Editing a minibinder against a SpoIIAA-like protein

The starting design was a helical minibinder of 70 residues, modelled against a SpoIIAA-like protein from Flavobacteriaceae. Every structure and binding outcome described here was computed rather than measured.

Target sequence: MISIKNTPFYKEAFNELNYSFGNYFLFEGFVVAEINEDVVYSWEKHGKMVSGEIANLYDQNGEDLIYITNRINNYSVNPLGWLQFFKNNYRLKAYGIVTYTKKGYSNTILEKIFMNINIYRYSSLKEAIEWAKITRTSVISAS

Starting binder: SEEERERLYNKVRDALREYAKDNEGWSEEDIKKIARKIVSDDEVLEAVEDMNSYSEIISYLLEYAERRNQ

Co-folded model of the target and the binder:
């Protein structure tokens, strides 16, 4: 498993958000997230603040953004947070999960029940980023 | 019926509580909310009605979640 900071892709990020609970790397058309070990990720403690900042920086509600979670650390997601995400009018074009262990994969499966978007699993960060670059809305067609 | 839905909610909640012990850091309050949302789907209610073990229920839910992306 590898952090995006240790890849050639890191220099392509135009911005980076660093929180006590994790880091977000902002790219043209997609975001890569790396959450810290043992976090219990929830809307109230984490997602609401992050969603607002990302939406402001991209000047959109996320409908043209692909979200990649690079799960190099073991953490939990409270999947109810996705309901609050959508209730607050945030959107995503697609959701990519990069996992390196069976437990990391299992921890992500139940999130699918609470989401109404396509979710893709990758075993390497490179594959996920390449997928995001192909899938993202082109700059010419973006609004 | 409301009584049947509540019985099935309790069944799913208990299975999720057991799952979370080794797999998630969810609070008891969140486990209840997660279970309530899951059993709002009639497909899930029908499927778990005759299931009698926590492992069977969790296996079903994981499979159900994976199907939603196909």
């Amino acid at each position: 498993m590898i952090s995006i900071k240790n890849t050639p892709f890191y220099k392509e990020a135009f911005n980076e958000l660093n929180y006590s609970f994790g880091n977000y790397f902002l790219f043209e058309g997609f975001v890569v997230a790396e959450i810290n070990e043992d976090v219990v990720y929830s809307w109230e403690k984490h997602g609401k603040m992050v969603s607002g900042e990302i939406a402001n920086l991209y000047d959109q509600n996320g409908e043209d953004l692909i979200y990649i979670t690079n799960r190099i650390n073991n953490y939990s997601v409270n999947p109810l947070g996705w309901l609050q995400f959508f209730k607050n009018n945030y959107r995503l074009k697609a959701y990519g999960i990069v996992t390196y262990t069976k437990k990391g994969y299992s921890n992500t499966i139940l999130e699918k029940i609470f989401m109404n978007i396509n979710i893709y699993r990758y075993s390497s960060l490179k594959e996920a980023i390449e997928w995001a670059k192909i899938t993202r809305t082109s700059v010419i067609s973006a609004s | 019926s409301e009584e049947e839905r509540e019985r099935l909610y309790n069944k799913v909640r208990d299975a999720l509580r057991e799952y979370a012990k080794d797999n998630e850091g969810w609070s008891e309050e969140d486990i209840k909310k997660i279970a309530r949302k899951i059993v709002s789907d009639d497909e899930v209610l029908e499927a778990v009605e005759d299931m009698n073990s926590y492992s069977e229920i969790i296996s079903y839910l994981l499979e159900y979640a994976e199907r939603r992306n196909q």

The binder's second helix lay across target P79, L80, L83, I113 and F114, and its fourth helix met Y105, I109, L110 and I113. The loop after its first helix hydrogen-bonded to target S76 and V77. Below, edited residues belong to the binder and their partners to the target. Each design was made from the incumbent, the best so far, and compared with it.

The first design was E24Q+I34S+K37E. E24 had grazed target S76, V77 and N107, I34 had rested on P79, L80 and F114, and K37 on L83 and F114. Its predicted bond with the target was weaker than the incumbent's. No reliable pose emerged, perhaps because serine and glutamate suited that greasy patch poorly.

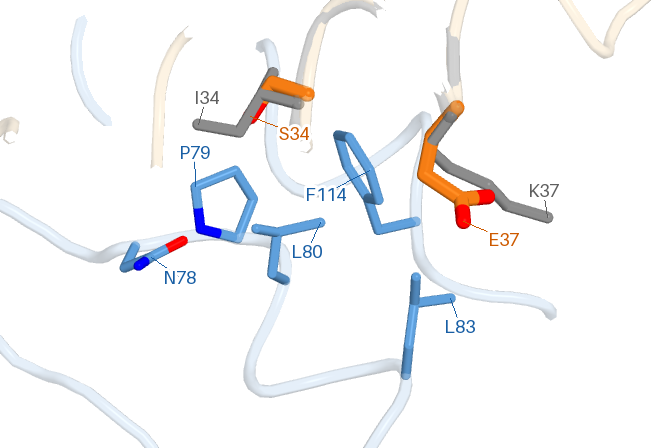
I34S and K37E overlaid on the earlier pose near P79, L80, L83 and F114, with old side chains gray, new ones orange and target residues blue. Throughout, dashed lines are the polar contacts of just the one model drawn; the text counts only contacts that most of the models share.

I34E alone replaced the isoleucine lying against target P79, L80 and F114. Predicted binding moved downward. The binder could not be placed confidently, plausibly because burying a carboxylate among nonpolar groups costs it water without offering a partner.

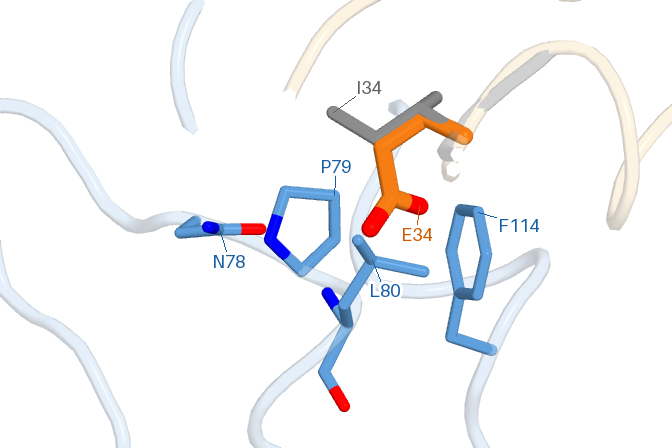
I34E overlaid on the earlier pose near target P79, L80 and F114.

E24Q+D30S+Y64V altered the lightly engaged E24, the aspartate hydrogen-bonded to target N78, and a tyrosine resting on I113. Predicted affinity went down. The pose was uncertain, and shortening either D30 or Y64 might have cost a useful contact.

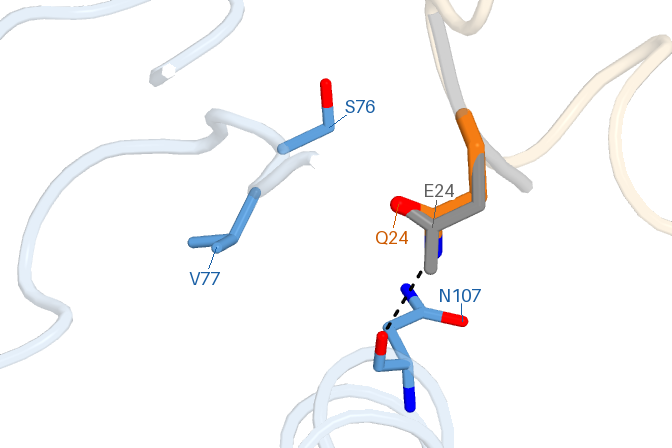
E24Q beside target S76, V77 and N107.

K37Y changed the second-helix lysine that lay on target L83 and F114. With it, predicted engagement was greatly enhanced, and this design became the incumbent. Tyrosine kept both contacts and added I113. Its broad, uncharged ring probably covered this hydrophobic surface better than a flexible, charged chain.

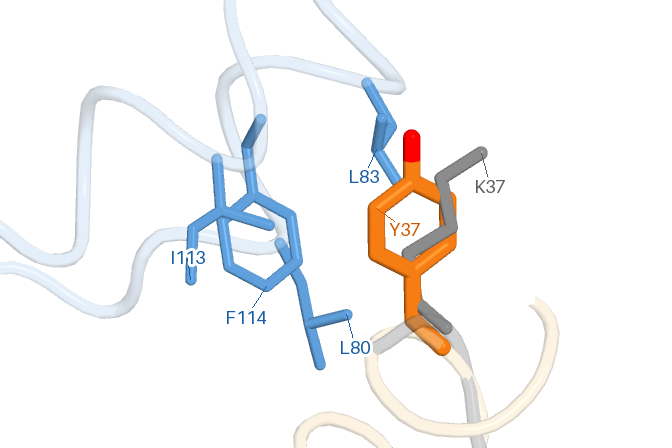
K37Y among target L80, L83, I113 and F114.

Next came E24A+I57V+R68K. In the incumbent, E24 hydrogen-bonded to target S76, I57 had no steady partner, and R68 touched I113 and bonded to its backbone. The modelled bond with the target was stronger, and all three edits were kept. A24 only brushed S76, while V57 and K68 made no lasting contact, so the contacts did not explain the gain.

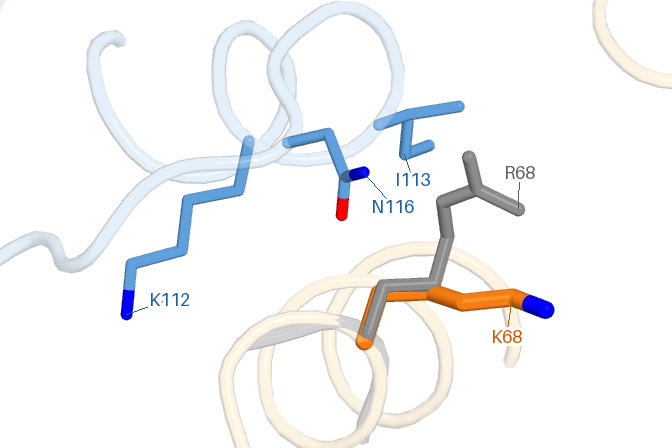
R68K near target K112, I113 and N116.

In K33H+L61M+L62E, the lysine had leaned on target L80, L61 had skimmed L110 and I113, and L62 had sat against I109 and L110. The direction of predicted binding was steeply downward. No dependable pose remained. A charge at 62, facing two aliphatic residues, was a likely cause, though it was not tested alone.

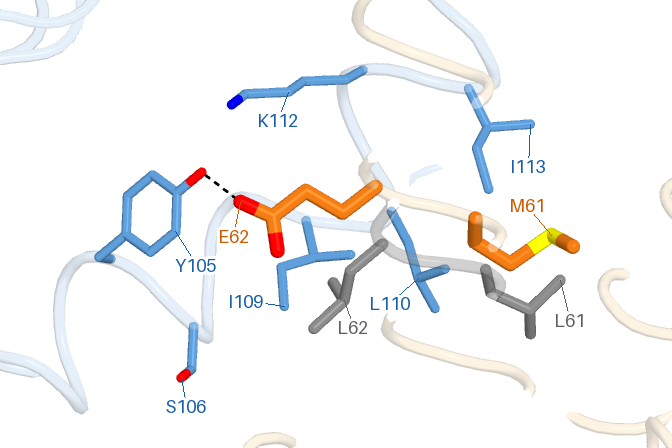
L62E and L61M near target I109, L110 and I113.

D30Q+Y37I+N69Y replaced the hydrogen-bond partner of target N78, the ring on L83, I113 and F114, and a tail asparagine touching I119. Predicted affinity fell sharply. The binder's placement was unresolved; losing the ring may have mattered, but the other edits could have contributed.

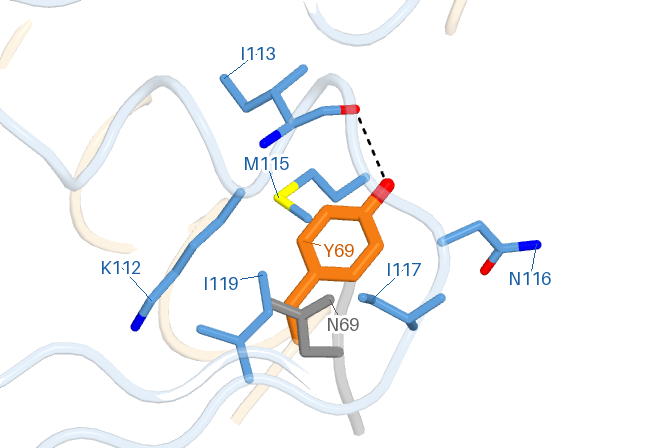
N69Y near target K112, N116 and I119.

A65G removed a fourth-helix methyl group that had pressed on target I109 and I113. Engagement was predicted to be enhanced, and the edit joined the incumbent. G65 only grazed I109, K112 and I113. Binder E66 and K68 gained backbone hydrogen bonds to target K112, although E66 lost its salt bridge there. Glycine may have let the helix end settle into a better fit.

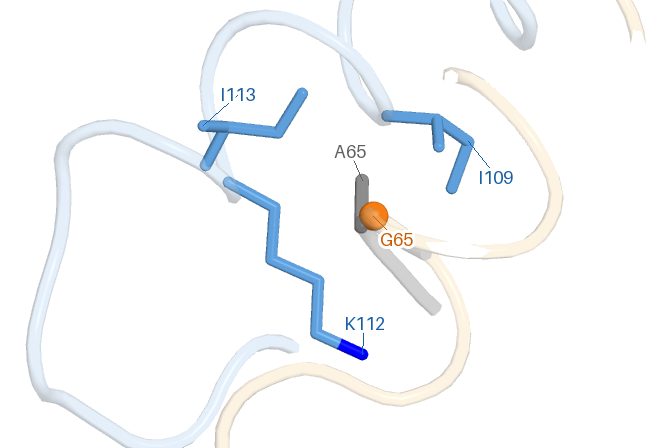
A65G beside target I109, K112 and I113.

D22E lengthened a first-helix residue whose backbone bonded to target K103. The predicted bond with the target was about as strong as before, and the incumbent stayed. E22 made the same backbone contact, which presumably depended little on side-chain length.

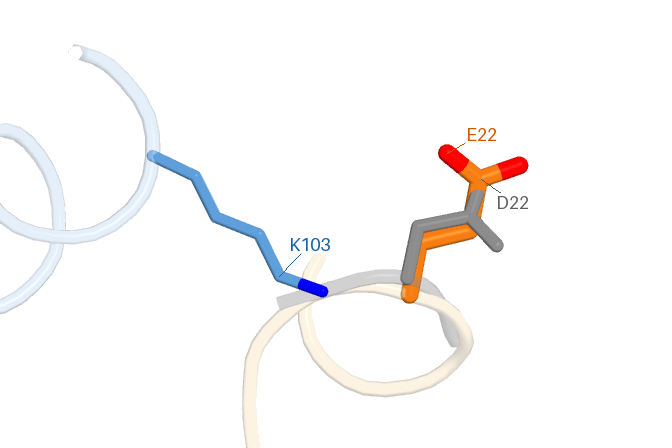
D22E beside target K103.

Y37R exchanged the ring that this comparison placed against target L83 and F114. Predicted binding headed far downward. Arginine still reached both residues and added L80, so touching more residues was not enough. Like the original lysine, it probably brought an unwelcome charge to a nonpolar patch.

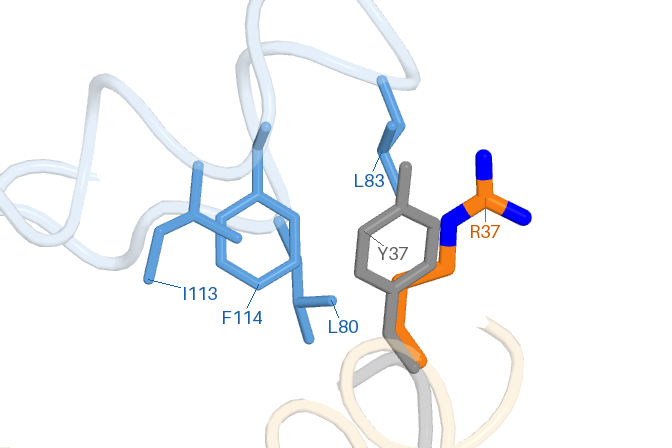
Y37R among target L80, L83, I113 and F114.

V39A+M51K+L61V changed two residues without steady target contacts and the leucine skimming L110 and I113. Predicted affinity went up, and the trio was carried forward. A39 and K51 stayed out of contact and V61 remained peripheral, but binder W26 now reached target L110. A subtle repacking may have helped, though no one edit could be credited.

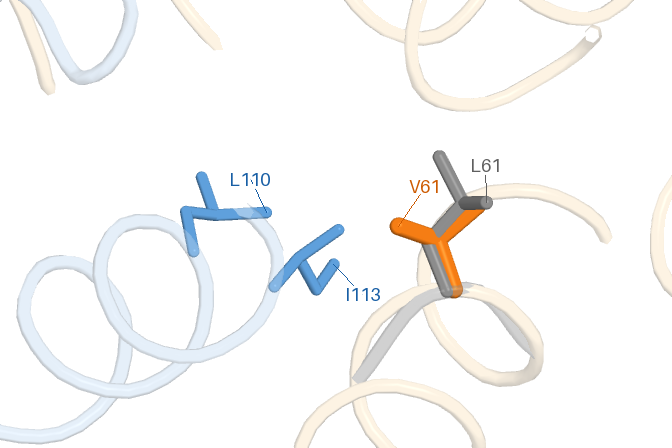
L61V near target L110 and I113.

G25W+Y37L+N69Y altered the loop glycine backbone-bonded to target S76, the ring on L83, I113 and F114, and N69, which now touched N116 and bonded to the backbone of M115 and I117. Modelled engagement was severely impaired. No trustworthy pose was found. Tryptophan might have crowded the loop, and leucine may have been a poor substitute for the ring.

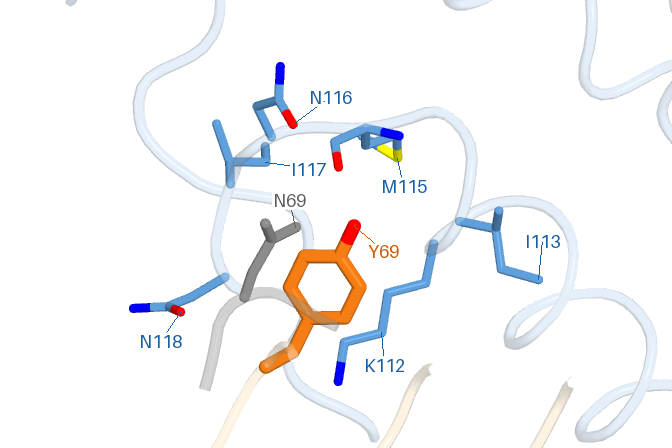
N69Y overlaid on the earlier pose near target M115, N116 and I117.

G25D+Y37E+G65F changed the same loop glycine and ring, along with the glycine grazing target I109, K112 and I113. The computed bond was much weaker than the incumbent's. The complex had no well-defined arrangement. Charge on the hydrophobic patch and bulk in place of either glycine were all plausible causes.

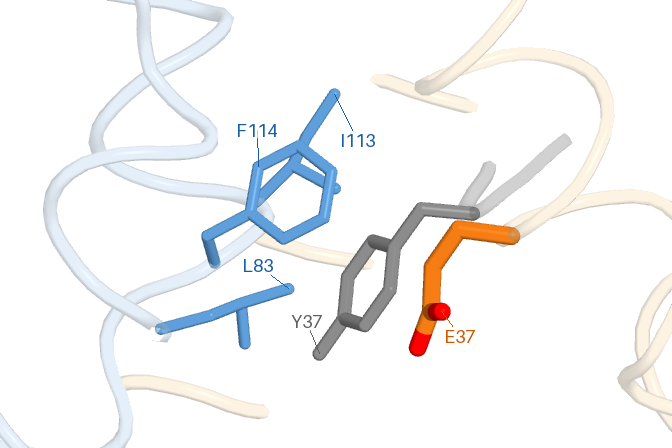
Y37E facing target L83, I113 and F114.

E66D+K68G+N69L rewrote the binder's end. E66 had contacted target Y105, I109 and K112, K68 had met K112 and I113, and N69 had bonded to the backbone of M115 and I117. Predicted binding turned sharply downward. D66 kept Y105 and I109, G68 merely brushed K112, and L69 shifted to K112 and I119. Losing the hydrogen bonds to K112, M115 and I117 probably loosened the tail.

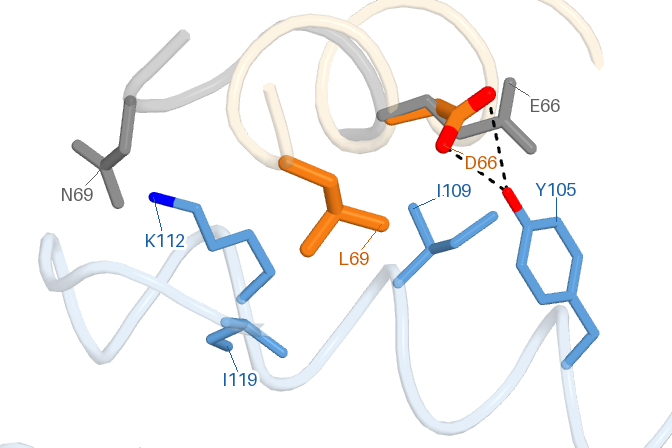
N69L and E66D near target Y105, I109, K112 and I119, with the old binder overlaid on the new pose.

In N23Q+K33Q+V61G, N23 had made a backbone bond to target N107, K33 had lain on L80, and V61 had lightly touched L110 and I113. Predicted affinity dropped steeply. With no credible pose the cause stayed open, although glycine at 61 could have destabilized the fourth helix.

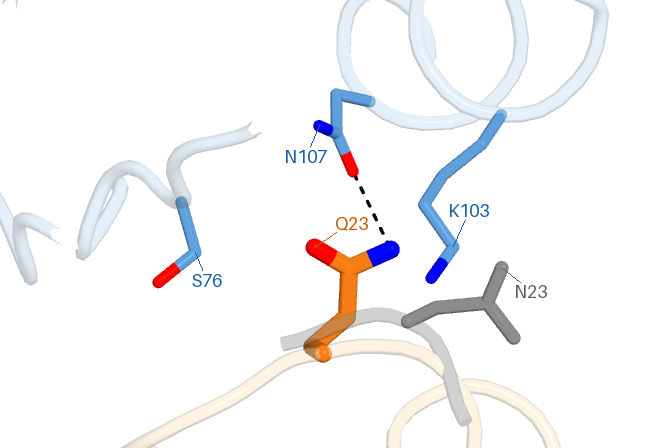
N23Q near target S76, K103 and N107.

Y19D replaced a first-helix tyrosine that rested on target S106 and L110 and hydrogen-bonded to N107. Engagement was expected to be impaired. D19 held no steady contact. Binder N23 and G25 lost their backbone bonds and L62 left target S106, while A24 gained a bond to S76 and W26 rested against V77. The tyrosine had apparently helped to position the neighbouring loop.

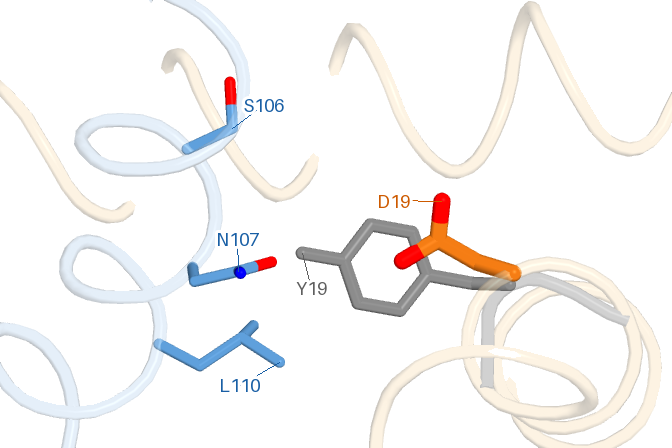
Y19D near target S106, N107 and L110.

Y19R+N23L+I34M changed that tyrosine, the asparagine bonded to target N107, and the isoleucine on P79, L80 and F114. The predicted bond with the target was far weaker. The pose was unreliable. Losing the tyrosine may again have hurt, and methionine could not be judged separately.

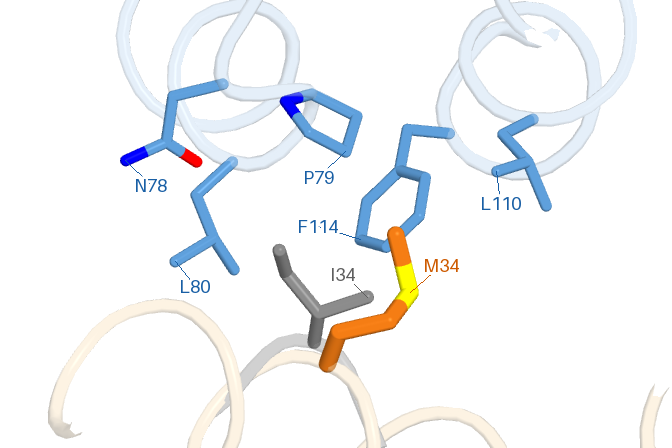
I34M overlaid on the earlier pose near target P79, L80 and F114.

N23D+Y64A+N69W edited the N107 partner again, with the ring on target I113 and the asparagine bonded to M115 and I117. The trend in predicted binding was strongly downward. D23 formed a salt bridge with K103, A64 lost contact, and W69 lay against I97, Y105, T108, I109 and I119. Binder A24 took over the S76 bond from G25, Y19 left S106, and E66 lost its K112 bond. The new contacts apparently could not repay those displaced.

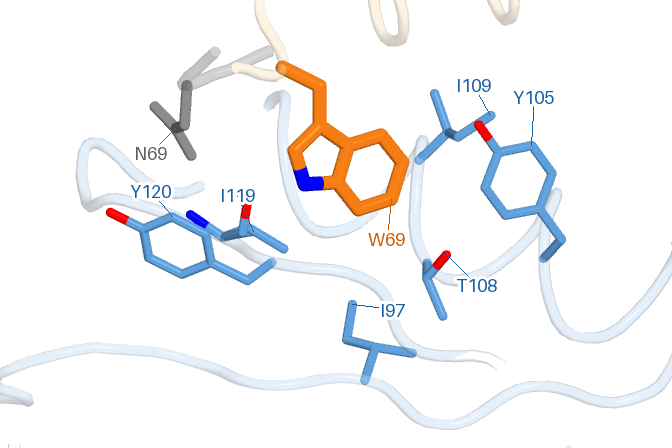
N69W near target I97, Y105, T108, I109 and I119, with the old binder overlaid on the new pose.

The best design overall was E24A+K37Y+V39A+M51K+I57V+L61V+A65G+R68K. It was predicted to bind far better than the start, with a confidently modelled interface.

Final binder: SEEERERLYNKVRDALREYAKDNAGWSEEDIKKIARYIASDDEVLEAVEDKNSYSEVISYVLEYGERKNQ

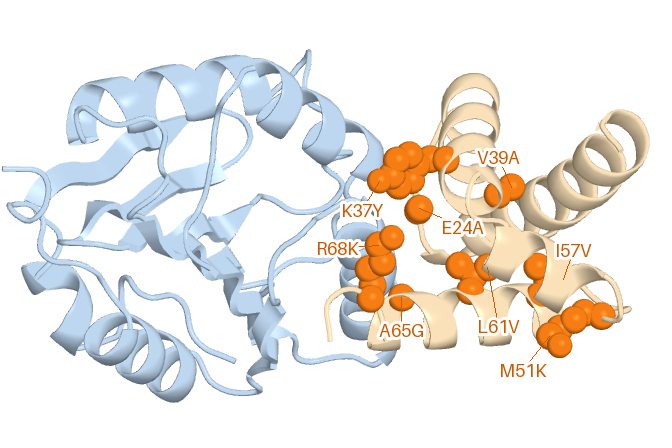
The final complex, with the target pale blue, the binder pale orange and the changed side chains as orange spheres.

The predictions favored nonpolar cover for the target's hydrophobic patch: tyrosine at binder position 37 over L83, I113 and F114, and isoleucine at 34 over P79, L80 and F114. Single edits also supported tyrosine at 19, which combined packing with hydrogen bonds to target N107, and glycine over alanine at 65. Position 22 accepted either acidic residue.

Evidence elsewhere came from combined edits and was less certain. It favored keeping hydrophobic L62 and Y64 against target I109, L110 and I113, and preserving the hydrogen bonds from binder N23, G25, D30, E66 and N69 around that core. The predictions argued against charge at 34 or 37, aspartate at 19, and, more tentatively, bulky replacements at 25 and 69.